# Tuning a nanobody against acyl carrier protein

The target was acyl carrier protein from Enterobacterales, and the binder was a nanobody.

Target sequence: MDFNGILALLTDIGIPEEVLGDADGSWHLRSDLALSSAETVALQAQLQPLVGGPVSLWGGQDFTLDDLVALVNGTEKAGVS

Starting nanobody: QVQLVETGGGLVQAGGSLRLSCAASGRDLKYFAVAWFRQAPGTEREFVALINRNGDTDYADSVKGRFVISRDNDKNMAYLQMNSLKSEDTAIYYCGAASRNSASALRRPSKQPYWGQGTQVTVSS

Co-folded model of the target and the binder:
């Protein structure tokens, strides 16, 4: 799954396309996209079948969109537990 | 695409005030954070002030307490009220817009996908 696939997941959970239109991999889920708790839970649920295991976006780390691409492709060092 | 046009620049005496406007068209400004930058000859664009999509503001230390940024999404406008102007405030002022929300990114000129053409502010003694 590539960056555009991650954008599609964000659209599916309700993030406006107008916000995402200029997004790049450096954007953060909380500080840039301002994901709510409900949106975070929805995103975790969308990611779980792609990762093949539990996904945690909670905690101290504010993940980037590049971090999500890496997580889905099995190269991210955090977020799977 | 969003188009941005700055207005309100001009010549003003030190200690005076100006209000800059940034008019947006093509897209709703409510989806954007707005940041003001300025550039004097021979320098890089310098961060001045930002207001994010949630209405949170941040200022450069050099202008804090003198400048006030605001927005009116119904009019698709952002504003920079500049008070107690000093000669070192002389520059071309640019508004930038980005749909990302973090202050650390919005303070960087390289993170602004959209810019206006600029408006000259000249502060004389």
């Amino acid at each position: 799954m590539d960056f555009n696939g991650i954008l599609a997941l964000l659209t599916d959970i309700g993030i406006p396309e107008e916000v995402l239109g200029d997004a790049d991999g450096s954007w953060h889920l909380r500080s840039d996209l301002a994901l709510s708790s409900a949106e975070t839970v929805a995103l975790q649920a969308q990611l779980q079948p792609l990762v093949g295991g539990p996904v945690s976006l909670w905690g101290g780390q504010d993940f980037t969109l590049d971090d999500l691409v890496a997580l889905v492709n099995g190269t991210e060092k955090a977020g799977v537990s | 695409q969003v188009q941005l046009v700055e207005t309100g620049g001009g010549l003003v005496q030190a200690g005076g005030s100006l209000r800059l406007s940034c008019a947006a068209s093509g897209r709703d400004l409510k989806y954007f954070a707005v940041a003001w930058f300025r550039q004097a000859p021979g320098t890089e664009r310098e961060f001045v002030a930002l207001i994010n999509r949630n209405g949170d503001t941040d200022y450069a230390d050099s202008v804090k307490g003198r400048f006030v940024i605001s927005r009116d999404n119904d009019k698709n406008m952002a504003y920079l009220q500049m008070n107690s102007l000093k000669s070192e405030d002389t520059a071309i002022y640019y508004c930038g817009a980005a749909s990302r929300n973090s202050a650390s990114a919005l303070r960087r000129p390289s993170k602004q996908p959209y810019w206006g053409q600029g408006t000259q502010v000249t502060v004389s003694s």

Residues are numbered sequentially along each chain, not by an antibody scheme. All structures and effects on binding here are a model's predictions, best treated as plausible guesses rather than measurements.

The site comprised the target's helical residues Glu18, Val19, Asp22, Ser31, Asp32 and Leu33, plus Pro16, Ser26, Trp27 and Ala34 in loops. It mixed acidic side chains with nonpolar surface. The nanobody approached it with Arg27 and Tyr31 from CDR1, Arg53 from CDR2, and residues 99–102, Pro113 and Tyr114 from CDR3.

Each design made substitutions in the best nanobody so far, the incumbent, and was compared with it.

## 1. Y31N/R100W/N101G

This trio was predicted to be severely damaging, and no reliable binding pose emerged. Tyr31 had rested against the target's Pro16 and Glu18. Arg100 had hydrogen-bonded to target Ser26, lain against Trp27 and formed a salt bridge with Asp32, which the binder's Asn101 also held. Tryptophan cannot supply that charge, though any of the substitutions could have been responsible.

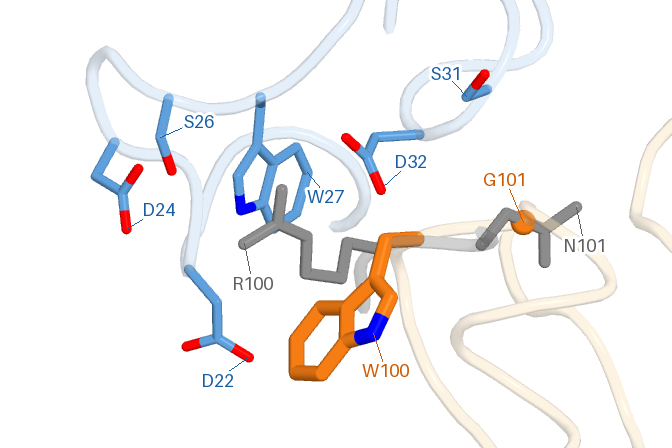
R100W/N101G near target Ser26, Trp27 and Asp32, with old side chains gray, new ones orange and target residues blue. Throughout, dashed lines are the polar contacts of just the one model drawn; a bond that most other predictions lack is treated as absent in the text.

## 2. Q112L

Q112L was predicted to be advantageous and became the incumbent. Neither glutamine nor leucine at this CDR3 position made lasting contact with the target. Elsewhere, Tyr31 gained packing against target Val19, so the benefit may have been indirect.

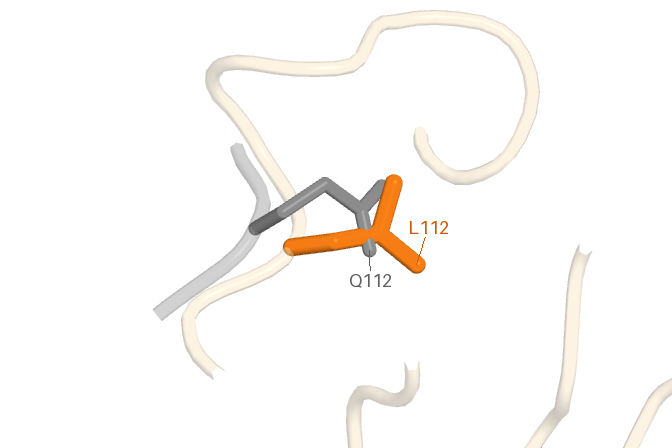
Q112L, with no target residue close enough to draw.

## 3. Y31E/N101D/Y114R

The design was predicted to bind far more weakly, with no dependable pose. Tyr31 had covered target Pro16, Glu18 and Val19, Asn101 had contacted Asp32, and Tyr114 had hydrogen-bonded to Asp22. Placing new acids where the binder met Glu18 and Asp32 plausibly caused repulsion, although losing Tyr114 may also have mattered.

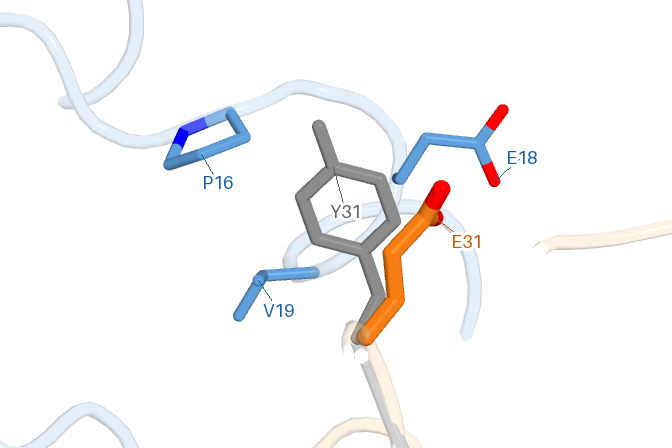
Y31E laid onto the earlier design's pose, beside target Pro16, Glu18 and Val19.

## 4. R27S/Y31G/R53S

These substitutions were predicted to be very harmful, leaving the pose unresolved. Arg27 had hydrogen-bonded to the target's Glu18 backbone, while Arg53 had bonded to its Asp32 backbone and, like Tyr31, leaned on Val19. The small replacements probably lacked the reach, and two positive charges were lost opposite an acidic surface.

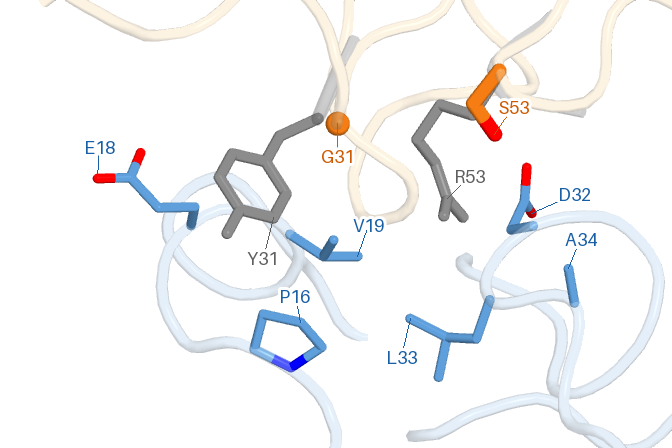
R53S/Y31G laid onto the earlier design's pose, near target Pro16, Glu18, Val19 and Asp32.

## 5. R27E/F32I/R100K

Much weaker binding was predicted, without a trustworthy pose. R27E reversed the charge of a residue bonded to target Glu18, whereas Phe32 had only grazed Asp22. Lysine kept the charge at 100 but lacked the flat guanidinium group that may suit target Trp27 and Asp32. The combination could not show whether lysine alone would serve.

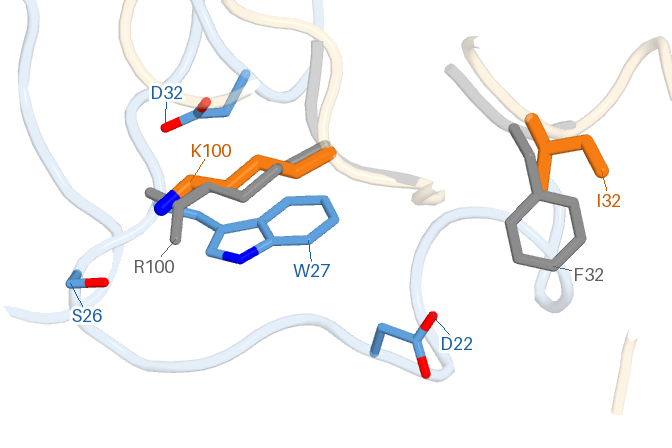
R100K/F32I with target Asp22, Ser26, Trp27 and Asp32.

## 6. Y31L/S99N

The pair was predicted to be highly damaging, and the model found no convincing complex. Leucine offered less surface than Tyr31 had spread over target Pro16, Glu18 and Val19. In CDR3, Ser99 had nestled against that valine and hydrogen-bonded to its backbone, a spot where asparagine may have been too large.

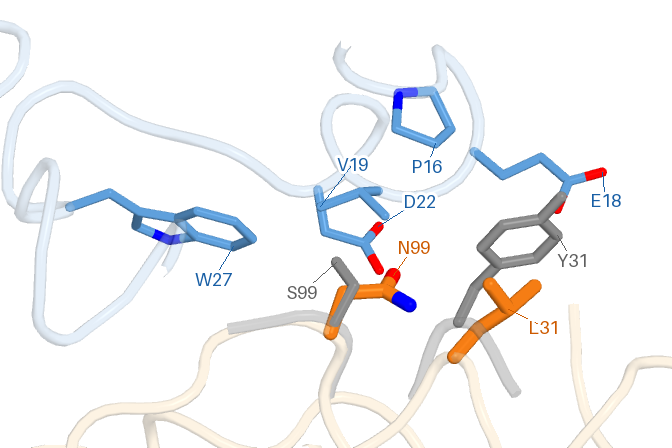
S99N/Y31L near target Pro16, Glu18, Val19 and Asp22.

## 7. N54G/S99A/A103I

Predicted to bind more tightly, this design became the incumbent. Ala99 gave up serine's hydrogen bond but still packed against target Val19, suggesting that a small side chain could do without the hydroxyl. In CDR2, N54G removed a glancing contact with target Ala34, while CDR3 position 103 had no steady contact before or after. These contacts did not explain the gain or single out a substitution.

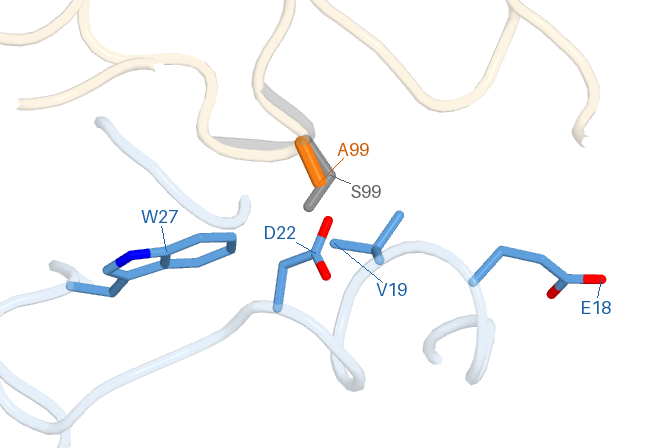
S99A among target Glu18, Val19, Asp22 and Trp27.

## 8. S102D

S102D was predicted to be harmful. Ser102 had packed against target Ser31 and used its own backbone to hydrogen-bond with Ser31 and Asp32. Aspartate kept all this and added a bond to Ser31, while the binder's Asn101 gained one to Asp32. The likely cost was a negative charge near that target aspartate, outweighing the extra bonds.

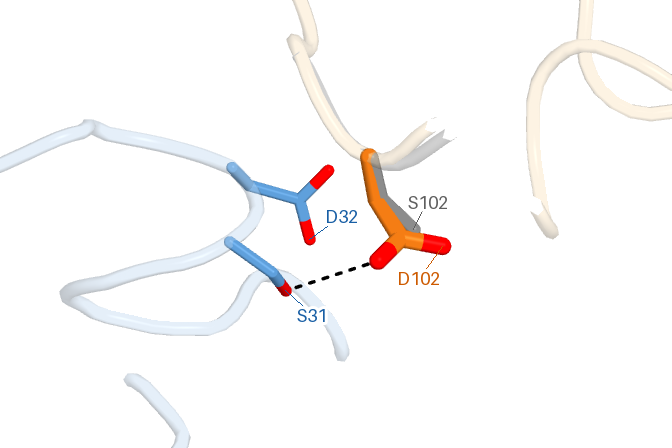
S102D beside target Ser31 and Asp32.

## 9. R100L/N101R

Here the prediction was for far weaker binding, with no settled pose. Both original CDR3 residues had engaged target Asp32, Arg100 through a salt bridge and Asn101 through a backbone hydrogen bond and packing. Moving the arginine one position along preserved net charge, which suggests that its placement mattered.

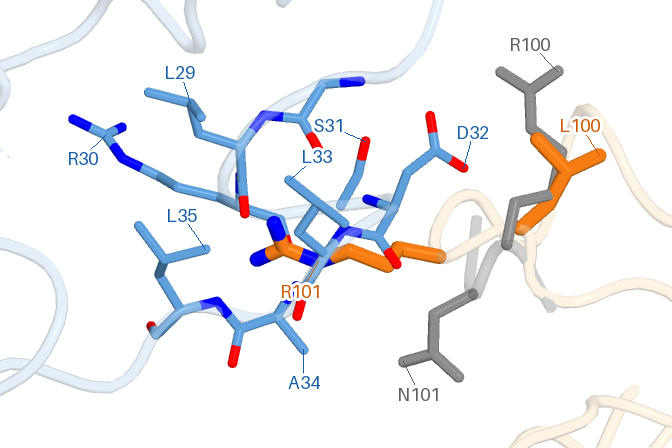
N101R/R100L laid onto the earlier design's pose, near target Ser31, Asp32, Leu33 and Ala34.

## 10. S102P

Proline was predicted to be severely damaging, and no credible pose remained. Ser102 had bonded to target Ser31 and Asp32 through its backbone. Proline has no amide hydrogen to donate and restricts the loop's shape, either of which could have disrupted that pairing.

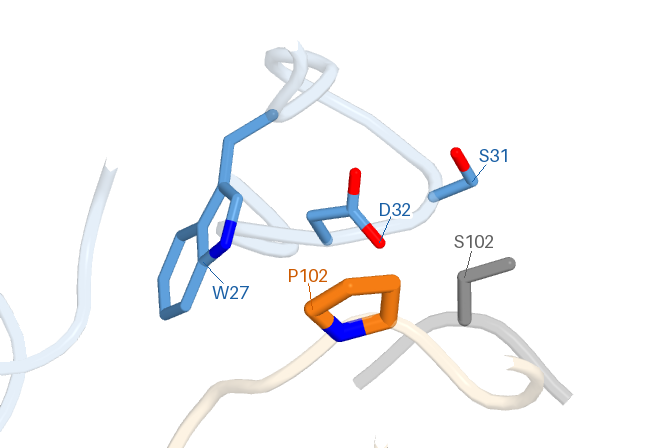
S102P with target Trp27, Ser31 and Asp32.

## 11. F32Y

With F32Y, the nanobody was predicted to bind more weakly. Phenylalanine had skimmed target Asp22, and tyrosine brushed Glu18 as well. Meanwhile, the binder's Arg27 lost both its hydrogen bond to the Glu18 backbone and its salt bridge with Asp22. The added hydroxyl may have displaced this useful CDR1 neighbor.

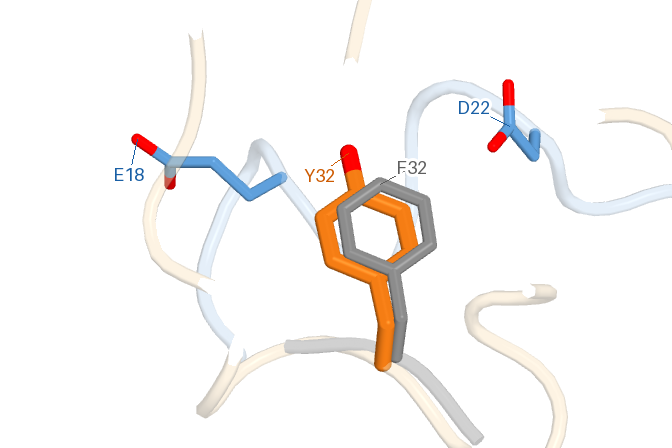
F32Y near target Glu18 and Asp22.

## 12. Y31L/R53G

Together, these were predicted to be very harmful, and the pose became uncertain. Both original residues had packed on target Val19, and Arg53 had also reached the Asp32 backbone, which glycine could not do in the same way. Every design replacing Tyr31 had fared badly, but always alongside other substitutions.

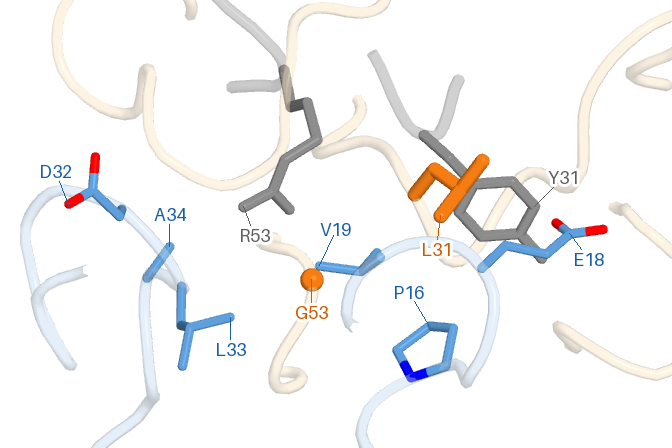
Y31L/R53G near target Pro16, Glu18, Val19 and Asp32.

## 13. K30S/A99R

This design was predicted to bind much more weakly. CDR1 position 30 made no persistent contact either way. Where Ala99 had touched only target Val19, arginine reached Glu18, Gly21, Asp22 and Trp27, forming salt bridges with both acids. Asn101 also gained a bond to target Asp32.

However, the binder's Arg27 lost its bonds to Glu18 and Asp22, and Arg53 slipped off Val19. The bulky newcomer apparently competed with established contacts, though K30S may have contributed.

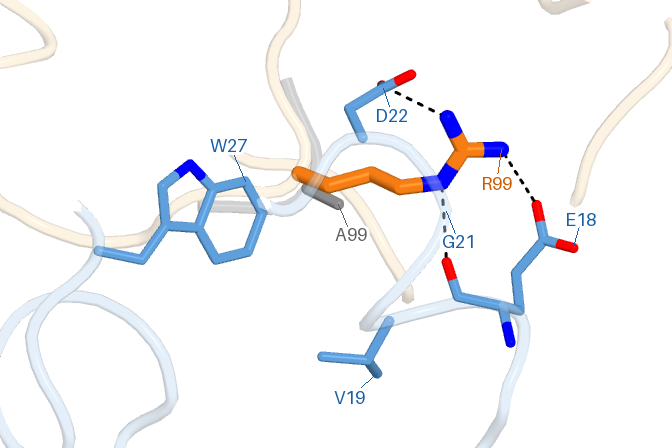
A99R among target Glu18, Val19, Gly21, Asp22 and Trp27.

## 14. S102E

Glutamate was predicted to be strongly damaging. It retained serine's backbone bonds to target Ser31 and Asp32, but brought its negative charge close to Asp32. As with S102D, repulsion was the likely problem, perhaps worsened by the longer reach.

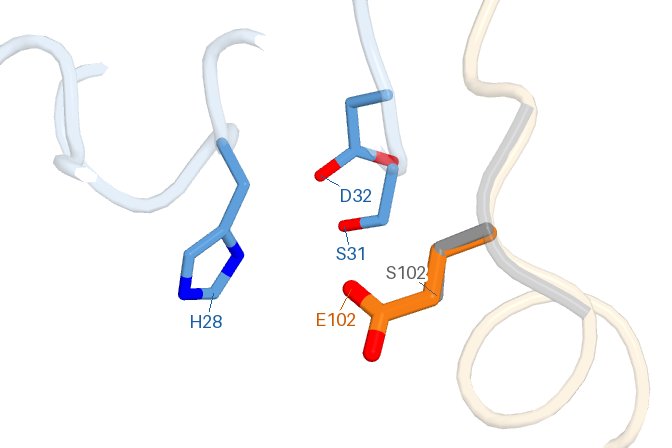
S102E beside target His28, Ser31 and Asp32.

## 15. F32V/A33S

These CDR1 substitutions were predicted to be helpful, giving a new incumbent. Valine dropped Phe32's faint contact with target Asp22, and neither alanine nor serine at 33 engaged the target consistently. The loop may have settled more favorably, but the contacts offered no clear explanation, and neither substitution was tried alone.

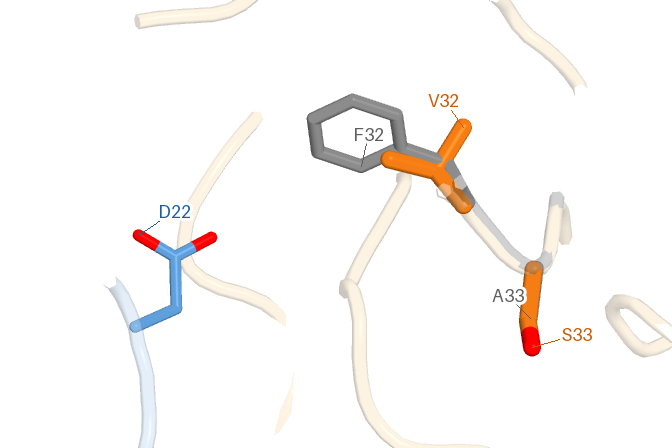
F32V/A33S near target Asp22.

## 16. R100S

R100S was predicted to weaken binding drastically, leaving no reliable pose. Serine could offer neither arginine's salt bridge with target Asp32 nor its long surface against Trp27. This single substitution isolated the importance of Arg100, consistent with the earlier combinations that replaced it.

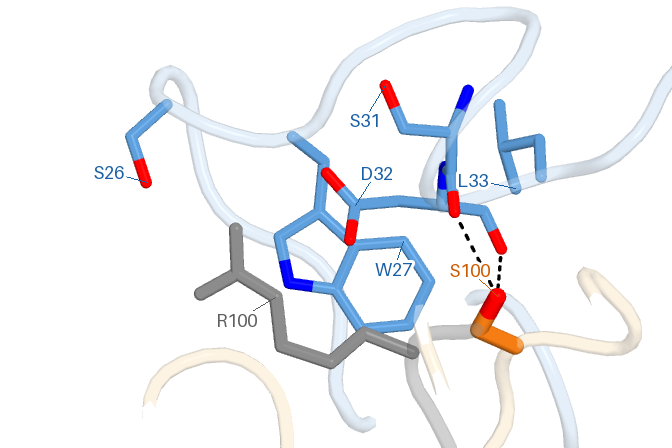
R100S near target Ser26, Trp27, Ser31 and Asp32.

## What this target wants

The best nanobody was design 15, carrying F32V/A33S/N54G/S99A/A103I/Q112L. It was predicted to bind far more tightly than the starting design, with moderate confidence in the modelled interface.

Final nanobody: QVQLVETGGGLVQAGGSLRLSCAASGRDLKYVSVAWFRQAPGTEREFVALINRGGDTDYADSVKGRFVISRDNDKNMAYLQMNSLKSEDTAIYYCGAAARNSISALRRPSKLPYWGQGTQVTVSS

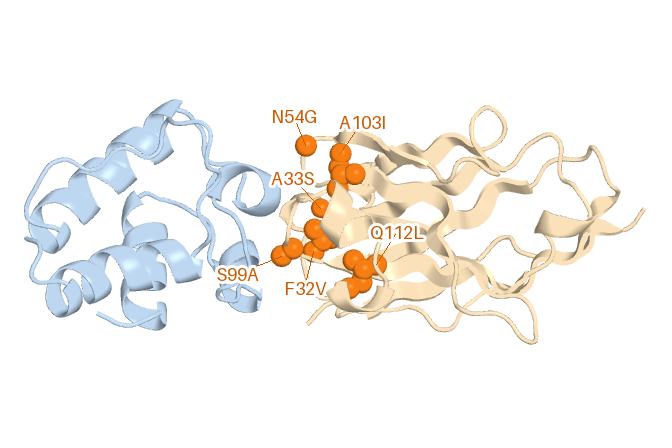
The final complex, with the target pale blue, the binder pale orange and side chains that differ from the start as orange spheres.

The predictions favored a CDR3 anchored around target Asp32. That meant arginine at 100 to pair with its charge and lie against Trp27, with Asn101 and a small, neutral Ser102 presenting their backbones to Asp32 and Ser31. Position 99 appeared to suit a small residue such as alanine, packed against target Val19 and Asp22.

Around this core, the favored designs kept Arg27 for target Glu18 and Asp22, aromatic Tyr31 for Pro16, Glu18 and Val19, Arg53 for Val19 and the Asp32 backbone, and Tyr114 for Asp22. Support for these four, and for Asn101, was less direct because they were changed only in combinations.

The predictions argued against replacing Arg100, putting acids or proline at 102, using tyrosine at 32 and, more tentatively, adding bulk at 99. They favored preserving the charged and backbone contacts while adjusting nearby positions, most of which had little direct contact with the target.